# Minibinder mutations against a DUF3231 family protein

The target was a DUF3231 family protein from the Terrabacteria group.

Target sequence: MGILSGKPEDEPLHFGEVFGIWTHLLTNNGLIAAYQTFSNHVGDVDLKKHIDESIQGMKEENLQLEKLFKTNGIGLPPAPPERPQANLEEIPVGARFSDPEISAALSLDVAKGLVACSQVMGQSIREDVAMMYGQFHMKKALFGAKMLLVY

Starting binder: GVLERLEANPALQFLAQLAIDNARRTKSKLVKSLRVMAMFAVLAGAEGKFTKDDTKDMREYLKELGFSDDEIDETVDYLKDFLRKEGVPVQ

Modelled complex:
């Protein structure tokens, strides 16, 4: 069996793993809603694509993390309501986020997400948690590199 | 090395530097391998491909971290498979 097996263990999640994962879910829940708002505000097509891709990526992470918590009997953090699609022309000009503001928030959140993924991965006792966060980490690193080349 | 190849983009250089610094501090070979894979994922995203030279560089980094040839093969193959699934050309 190799170093990357990621085999599930019989032991429960330890407190550090629970805290890291719970916090990640809470953060993703808030960012999904915020980024749905950004998607309505953004003018640049490529930036909108990156925002929408980020939403999808966080939802995919949440599906895996929520399944893990469910099988370990751990309650989910709260989530704000999702934001529906809206027409840009219905948003008053003075209330709109600008593309530079959205791009900066995305860049910062990608950097924060990389640190958080690496931290949970490094603190994990369970190899399946380390592998899951390693995959999140690699995917977020790849996304960040592609995004930063555009801007 | 890798950091020089990202010299023109300081944000990417910072992300790659953070990943390798964390890998050097970690005692777990599992976590070391995952962090090295993240550094090379940054490079692959920046270059749009993963070349034979990238494989050579990655193998050298893993050797510096004390990985055996079998562990290096496993780690490199895992990253290549990941990149293929993500649509990144792999030599």

All structures and binding effects described here were computed, not measured.

## Step 1: N9K/R35Q/G45L

In the starting binder, the initial reference, Arg35 hydrogen-bonded to target Ser118 and lay against Met121. Binder Asn9 and Gly45 only grazed the region around target Leu149. In the N9K/R35Q/G45L variant, predicted recognition of the target was poorer than in the reference.

Lys9 reached target Leu149, and Leu45 met Leu142, Ala145 and Lys146. However, Gln35 lost the hydrogen bonds, and binder Leu83 and Val88 left target Leu142, possibly displaced by the new leucine. The mutations were dropped.

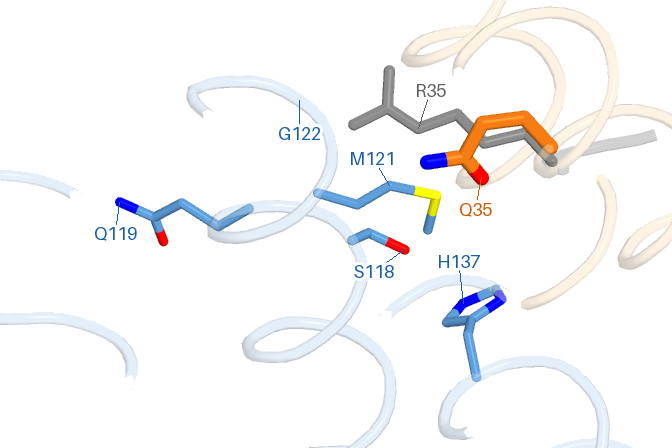
R35Q near target Ser118, Met121 and His137, with the old side chain gray, the new one orange and target residues blue. In every panel, a dashed line is a polar contact in that particular model; the description keeps to bonds found in a majority of the models.

## Step 2: S33A/R35S

Binder Ser33, on helix 3, brushed target Ile3 and Leu4, while Arg35 held Ser118 and Met121. According to the prediction, S33A/R35S made the binder much better at holding the target.

Ala33 remained peripheral and Ser35 kept only a faint contact with target Met121, although binder Asn22 gained a hydrogen bond to the target's Ser118 backbone. These contacts hardly explained so large a gain; alanine may have stabilized the helix. The variant became the reference.

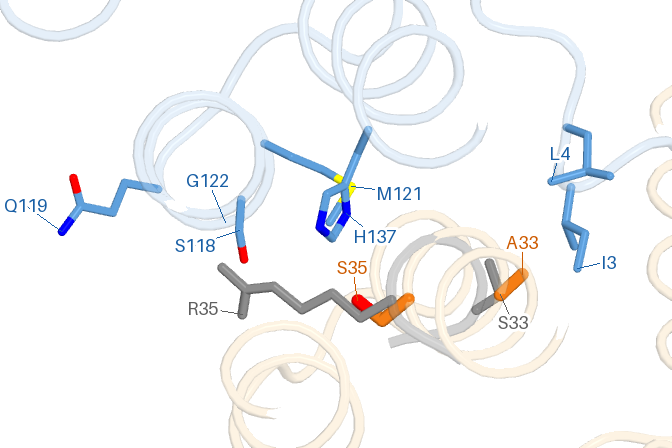
S33A and R35S with target Ile3, Leu4, Ser118 and Met121.

## Step 3: L30R

Binder Leu30, on helix 3, rested against target Leu4 and Glu127. When L30R was applied, predicted binding went up.

Arg30 formed a salt bridge with target Glu127, hydrogen-bonded to the Ile3 backbone and lay along Met131. Arginine probably suited this spot because its long stem preserved nonpolar contact while its charged tip paired with an acid that leucine could only touch. L30R was carried forward.

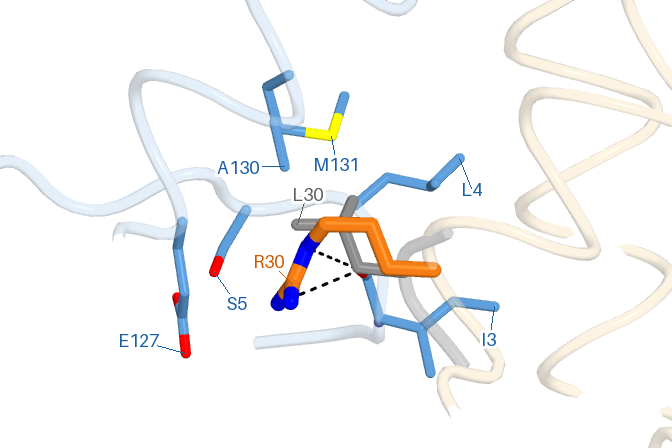
L30R among target Ile3, Leu4, Glu127 and Met131.

## Step 4: Q17L/R25Q/S35R

Binder Gln17 and Arg25 had no stable target contacts, and Ser35 skimmed target Met121 and His137. The complex bearing Q17L/R25Q/S35R was predicted to be tighter than with the reference.

The restored Arg35 again hydrogen-bonded to the side chain and backbone of target Ser118 and leaned on Met121. Binder Asp21 replaced Asn22 as a partner of Ser118, and the binder's Ala19 backbone bonded to target His137. Leu17 and Gln25 stayed off the interface, though either could have helped indirectly. All three mutations entered the reference.

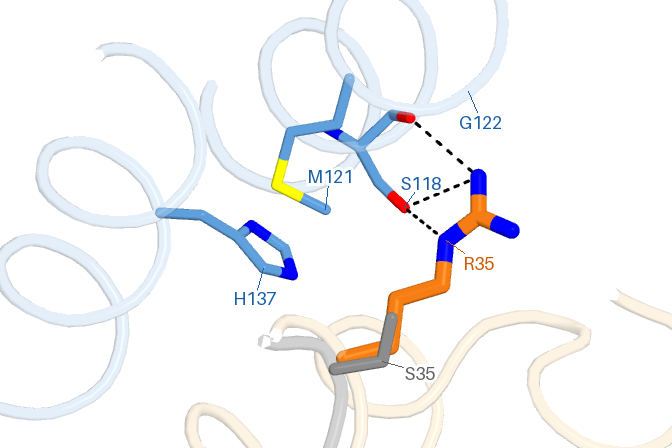
S35R beside target Ser118, Met121 and His137.

## Step 5: L34V/M37E/L83F

Binder Leu34 sat against target Met121, Met131 and Gly134, Met37 against Leu4 and Met138, and Leu83 against Leu142. In the L34V/M37E/L83F variant, modelled recognition was far poorer than in the reference.

The shorter Val34 lost target Met131, Glu37 lost Leu4, and Phe83 made no lasting contact. Thinner hydrophobic packing and a charge in nonpolar surroundings were plausible causes. None of the mutations was kept.

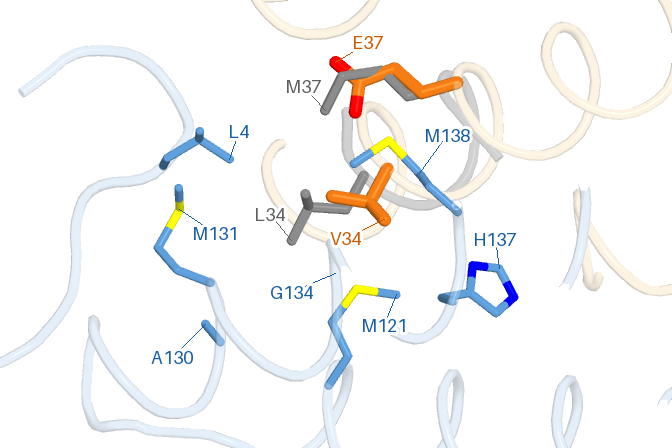
L34V and M37E with target Leu4, Met121, Met131, Gly134 and Met138.

## Step 6: V42I

Binder Val42, on helix 3, touched target Ala141. According to the prediction, V42I made the binder much worse at holding the target.

Ile42 additionally reached target Ala145, but binder helix 2 lost its contacts from Leu15 to Ala145, Leu18 to Leu114 and Ala19 to His137. The extra methyl group probably crowded an already snug fit. Val42 was retained.

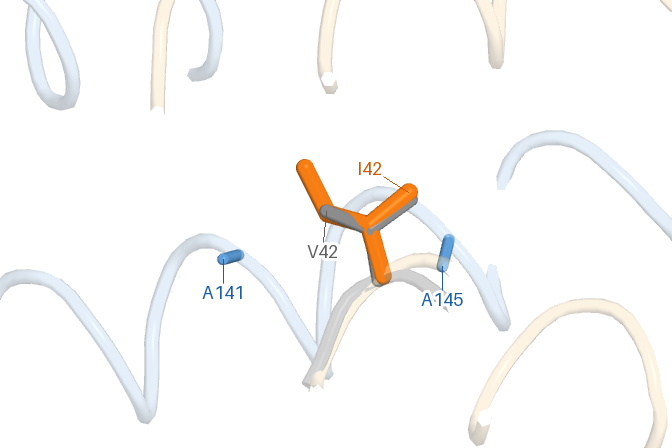
V42I facing target Ala141 and Ala145.

## Step 7: D21T

Binder Asp21, in a loop, lay against target Ser118 and hydrogen-bonded to it. With D21T, computed binding fell sharply.

Thr21 scarcely reached the serine, and the bond from binder Ala19 to target His137 also vanished. Branched, neutral threonine apparently could not replace the carboxylate as a hydrogen-bond acceptor here. Asp21 stayed.

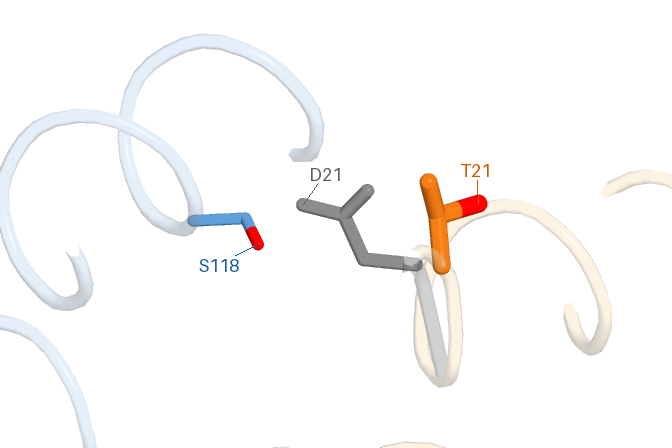
D21T next to target Ser118.

## Step 8: R30F/L34T/V42K

Binder Arg30 linked target Ile3, Glu127 and Met131, Leu34 lay between Met121 and Met131, and Val42 met Ala141. The complex bearing R30F/L34T/V42K was expected to be far looser than with the reference.

No reliable binding arrangement emerged, so new contacts could not be assigned. Removing the salt bridge and putting polar groups at two hydrophobic positions could each have contributed. The variant was discarded.

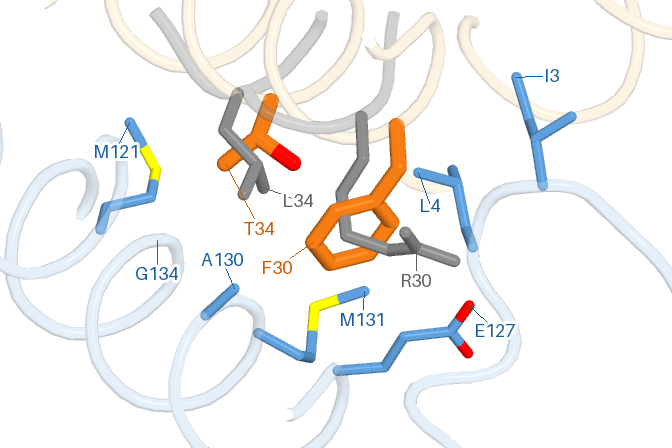
R30F and L34T with target Ile3, Met121, Glu127 and Met131.

## Step 9: L12D

Binder Leu12, on helix 2, nestled against target Ala145 and Leu148. In the L12D variant, predicted recognition was much poorer than in the reference.

Asp12 only grazed target Leu148, while binder Leu15 lost target Leu114 and binder Asp21 lost target Ser118. A short, charged side chain likely suited this hydrophobic patch badly and unsettled the helix's placement. Leu12 was kept.

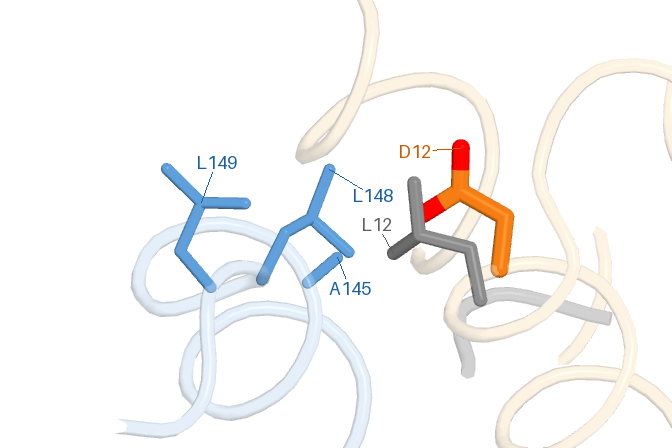
L12D opposite target Ala145, Leu148 and Leu149.

## Step 10: E86F

Binder Glu86, on helix 5, formed a salt bridge with target Lys139 and touched Leu142. According to the prediction, E86F left the binder far worse at holding the target.

Phe86 still lay against target Lys139 but lost the salt bridge and the Leu142 contact. The ring evidently offered too little to replace charge pairing, and the mutation was dropped.

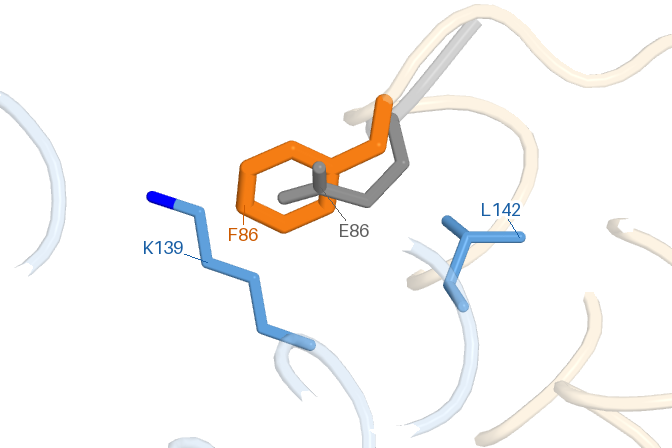
E86F beside target Lys139 and Leu142.

## Step 11: A11Q/A41V

Binder Ala11 touched target Leu148, and Ala41 sat just within reach of Met138, Ala141 and Leu142. When A11Q/A41V was applied, predicted binding stayed about flat.

Gln11 kept the contact with target Leu148, and Val41 engaged its three neighbors more fully. Yet binder Ala38 lost target Met138, Leu83 lost Leu142, and Glu86 lost its salt bridge. Gains and losses may have cancelled, and the reference was unchanged.

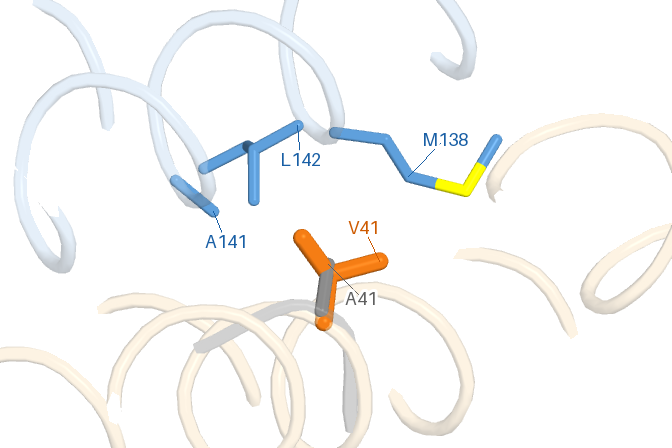
A41V with target Met138, Ala141 and Leu142.

## Step 12: A41W

Binder Ala41, on helix 3, made only light contact with target Met138, Ala141 and Leu142. The complex bearing A41W was predicted to be much looser than with the reference.

The binder could not be placed with confidence. A space that had accepted valine was probably too small for tryptophan, so Ala41 remained.

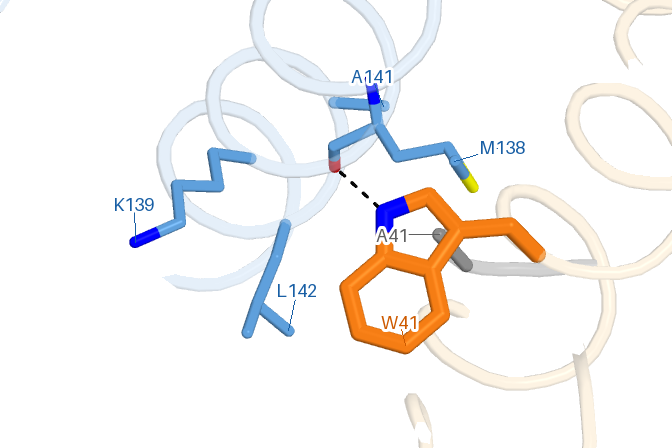
A41W among target Met138, Lys139, Ala141 and Leu142.

## Step 13: L12S/A38S/L79Q

Binder Leu12 contacted target Ala145 and Leu148, Ala38 fitted against His137 and Met138, and Leu79 brushed Met138. In the L12S/A38S/L79Q variant, computed recognition was far poorer than in the reference.

Ser38 added hydrogen bonds to target His137 and the Met138 backbone, and Gln79 stayed marginal. Ser12 largely withdrew from the target, and binder Leu15, Ala19 and Asp21 lost contacts. The resemblance to L12D suggested that losing Leu12 mattered, although it was not isolated here. The variant was set aside.

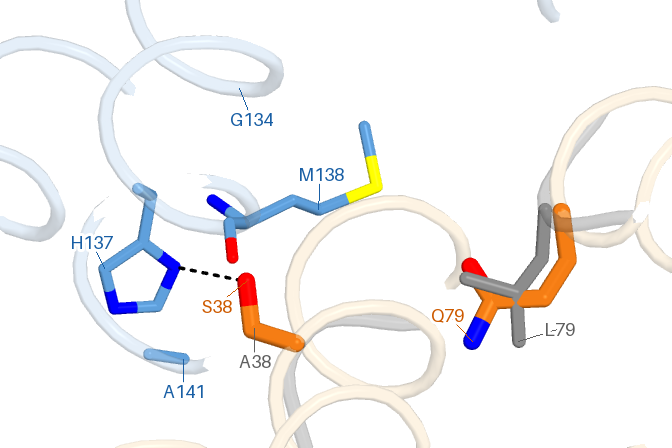
A38S and L79Q near target His137 and Met138.

## Step 14: V31Y/E74M

Binder Val31 covered target Met121 and Gly122. Binder Glu74, on helix 5, lay along target Gly2 to Leu4, hydrogen-bonding to the Ile3 and Leu4 backbone. According to the prediction, V31Y/E74M made the binder much worse at holding the target.

Tyr31 kept valine's partners, but Met74 lost the backbone bonds, and binder Ala19 and Asp21 lost their hydrogen bonds too. Both the missing carboxylate and tyrosine's bulk may have contributed. Neither mutation was kept.

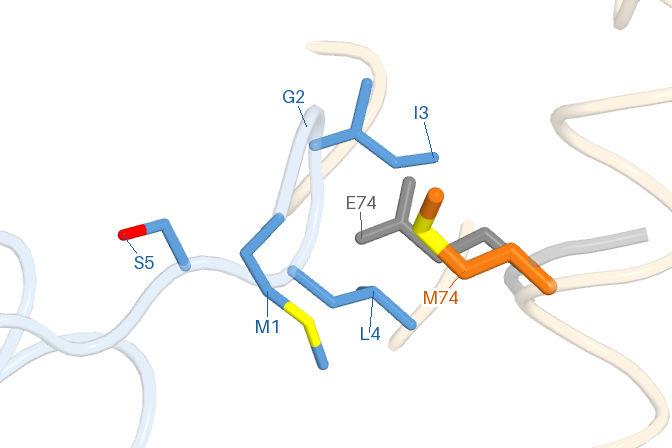
E74M alongside target Gly2, Ile3 and Leu4.

## Step 15: F14H/V31G/A44L

Binder Phe14 had no persistent target contact, Val31 touched target Met121 and Gly122, and Ala44 skimmed Leu142. With F14H/V31G/A44L, predicted binding went down.

None of the new residues held a stable contact, and binder Arg30 lost its bond to target Ile3. Glycine removed a hydrophobic contact and may have loosened helix 3, though the other mutations could have disturbed the fold. The reference stood.

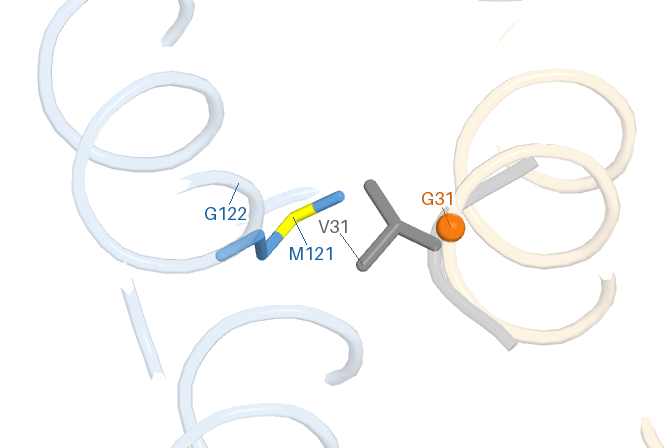
V31G opposite target Met121 and Gly122.

## Step 16: R30L/A33S/A41V

Binder Arg30 bonded to target Glu127 and Ile3, Ala33 grazed Ile3 and Leu4, and Ala41 lightly touched Met138, Ala141 and Leu142. The complex bearing R30L/A33S/A41V was modelled as far looser than with the reference.

Leu30 contacted target Leu4, Glu127, Ala130 and Met131 but made no polar bonds. Ser33 stayed peripheral, and Val41 fitted as in step 11. Because Val41 had been tolerated there, the reversions at 30 and 33 were the likelier causes. The variant was not adopted.

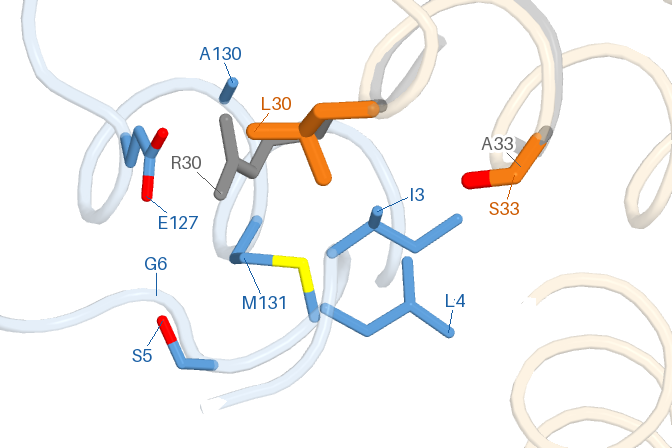
R30L and A33S with target Ile3, Leu4, Glu127 and Met131.

## Final design

The best design was the reference from step 4, carrying Q17L/R25Q/L30R/S33A. It was predicted to bind far better than the starting binder, with a confidently modelled interface.

Final sequence: GVLERLEANPALQFLALLAIDNARQTKSKRVKALRVMAMFAVLAGAEGKFTKDDTKDMREYLKELGFSDDEIDETVDYLKDFLRKEGVPVQ

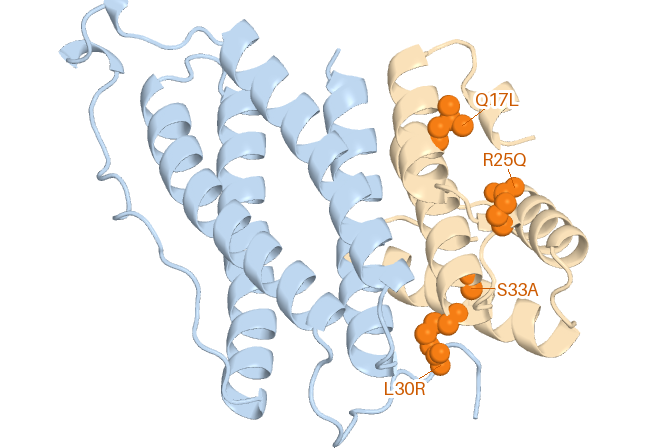
The final complex, with the target pale blue, the binder pale orange and side chains that differ from the start as orange spheres.

## What the target wants from a binder

The predictions favored a close hydrophobic fit across three binder helices. On helix 2, Leu12, Leu15 and Leu18 covered target Ala111, Leu114, Ala145 and Leu148. On helix 3, Val31, Leu34 and Met37 met the target's Met121, Met131 and Met138. On helix 5, Tyr78, Phe82 and Leu83 covered the stretch from target Met131 to Leu142. Small side chains suited binder positions 41 and 42, facing target Ala141.

Around this core, single mutations supported binder Arg30 for target Glu127, Asp21 for target Ser118 and Glu86 for target Lys139. Binder Ala33, Arg35 and Glu74 were also present in the best design, but were changed only in combinations, and an earlier variant had improved with serine at 35.

The predictions argued against polar residues at binder position 12, tryptophan at 41, even slightly more bulk at 42, and trading salt bridges for hydrophobic contact. Extra contacts at a mutated position often failed to help when others were lost elsewhere, especially along helix 2 and the loop after it.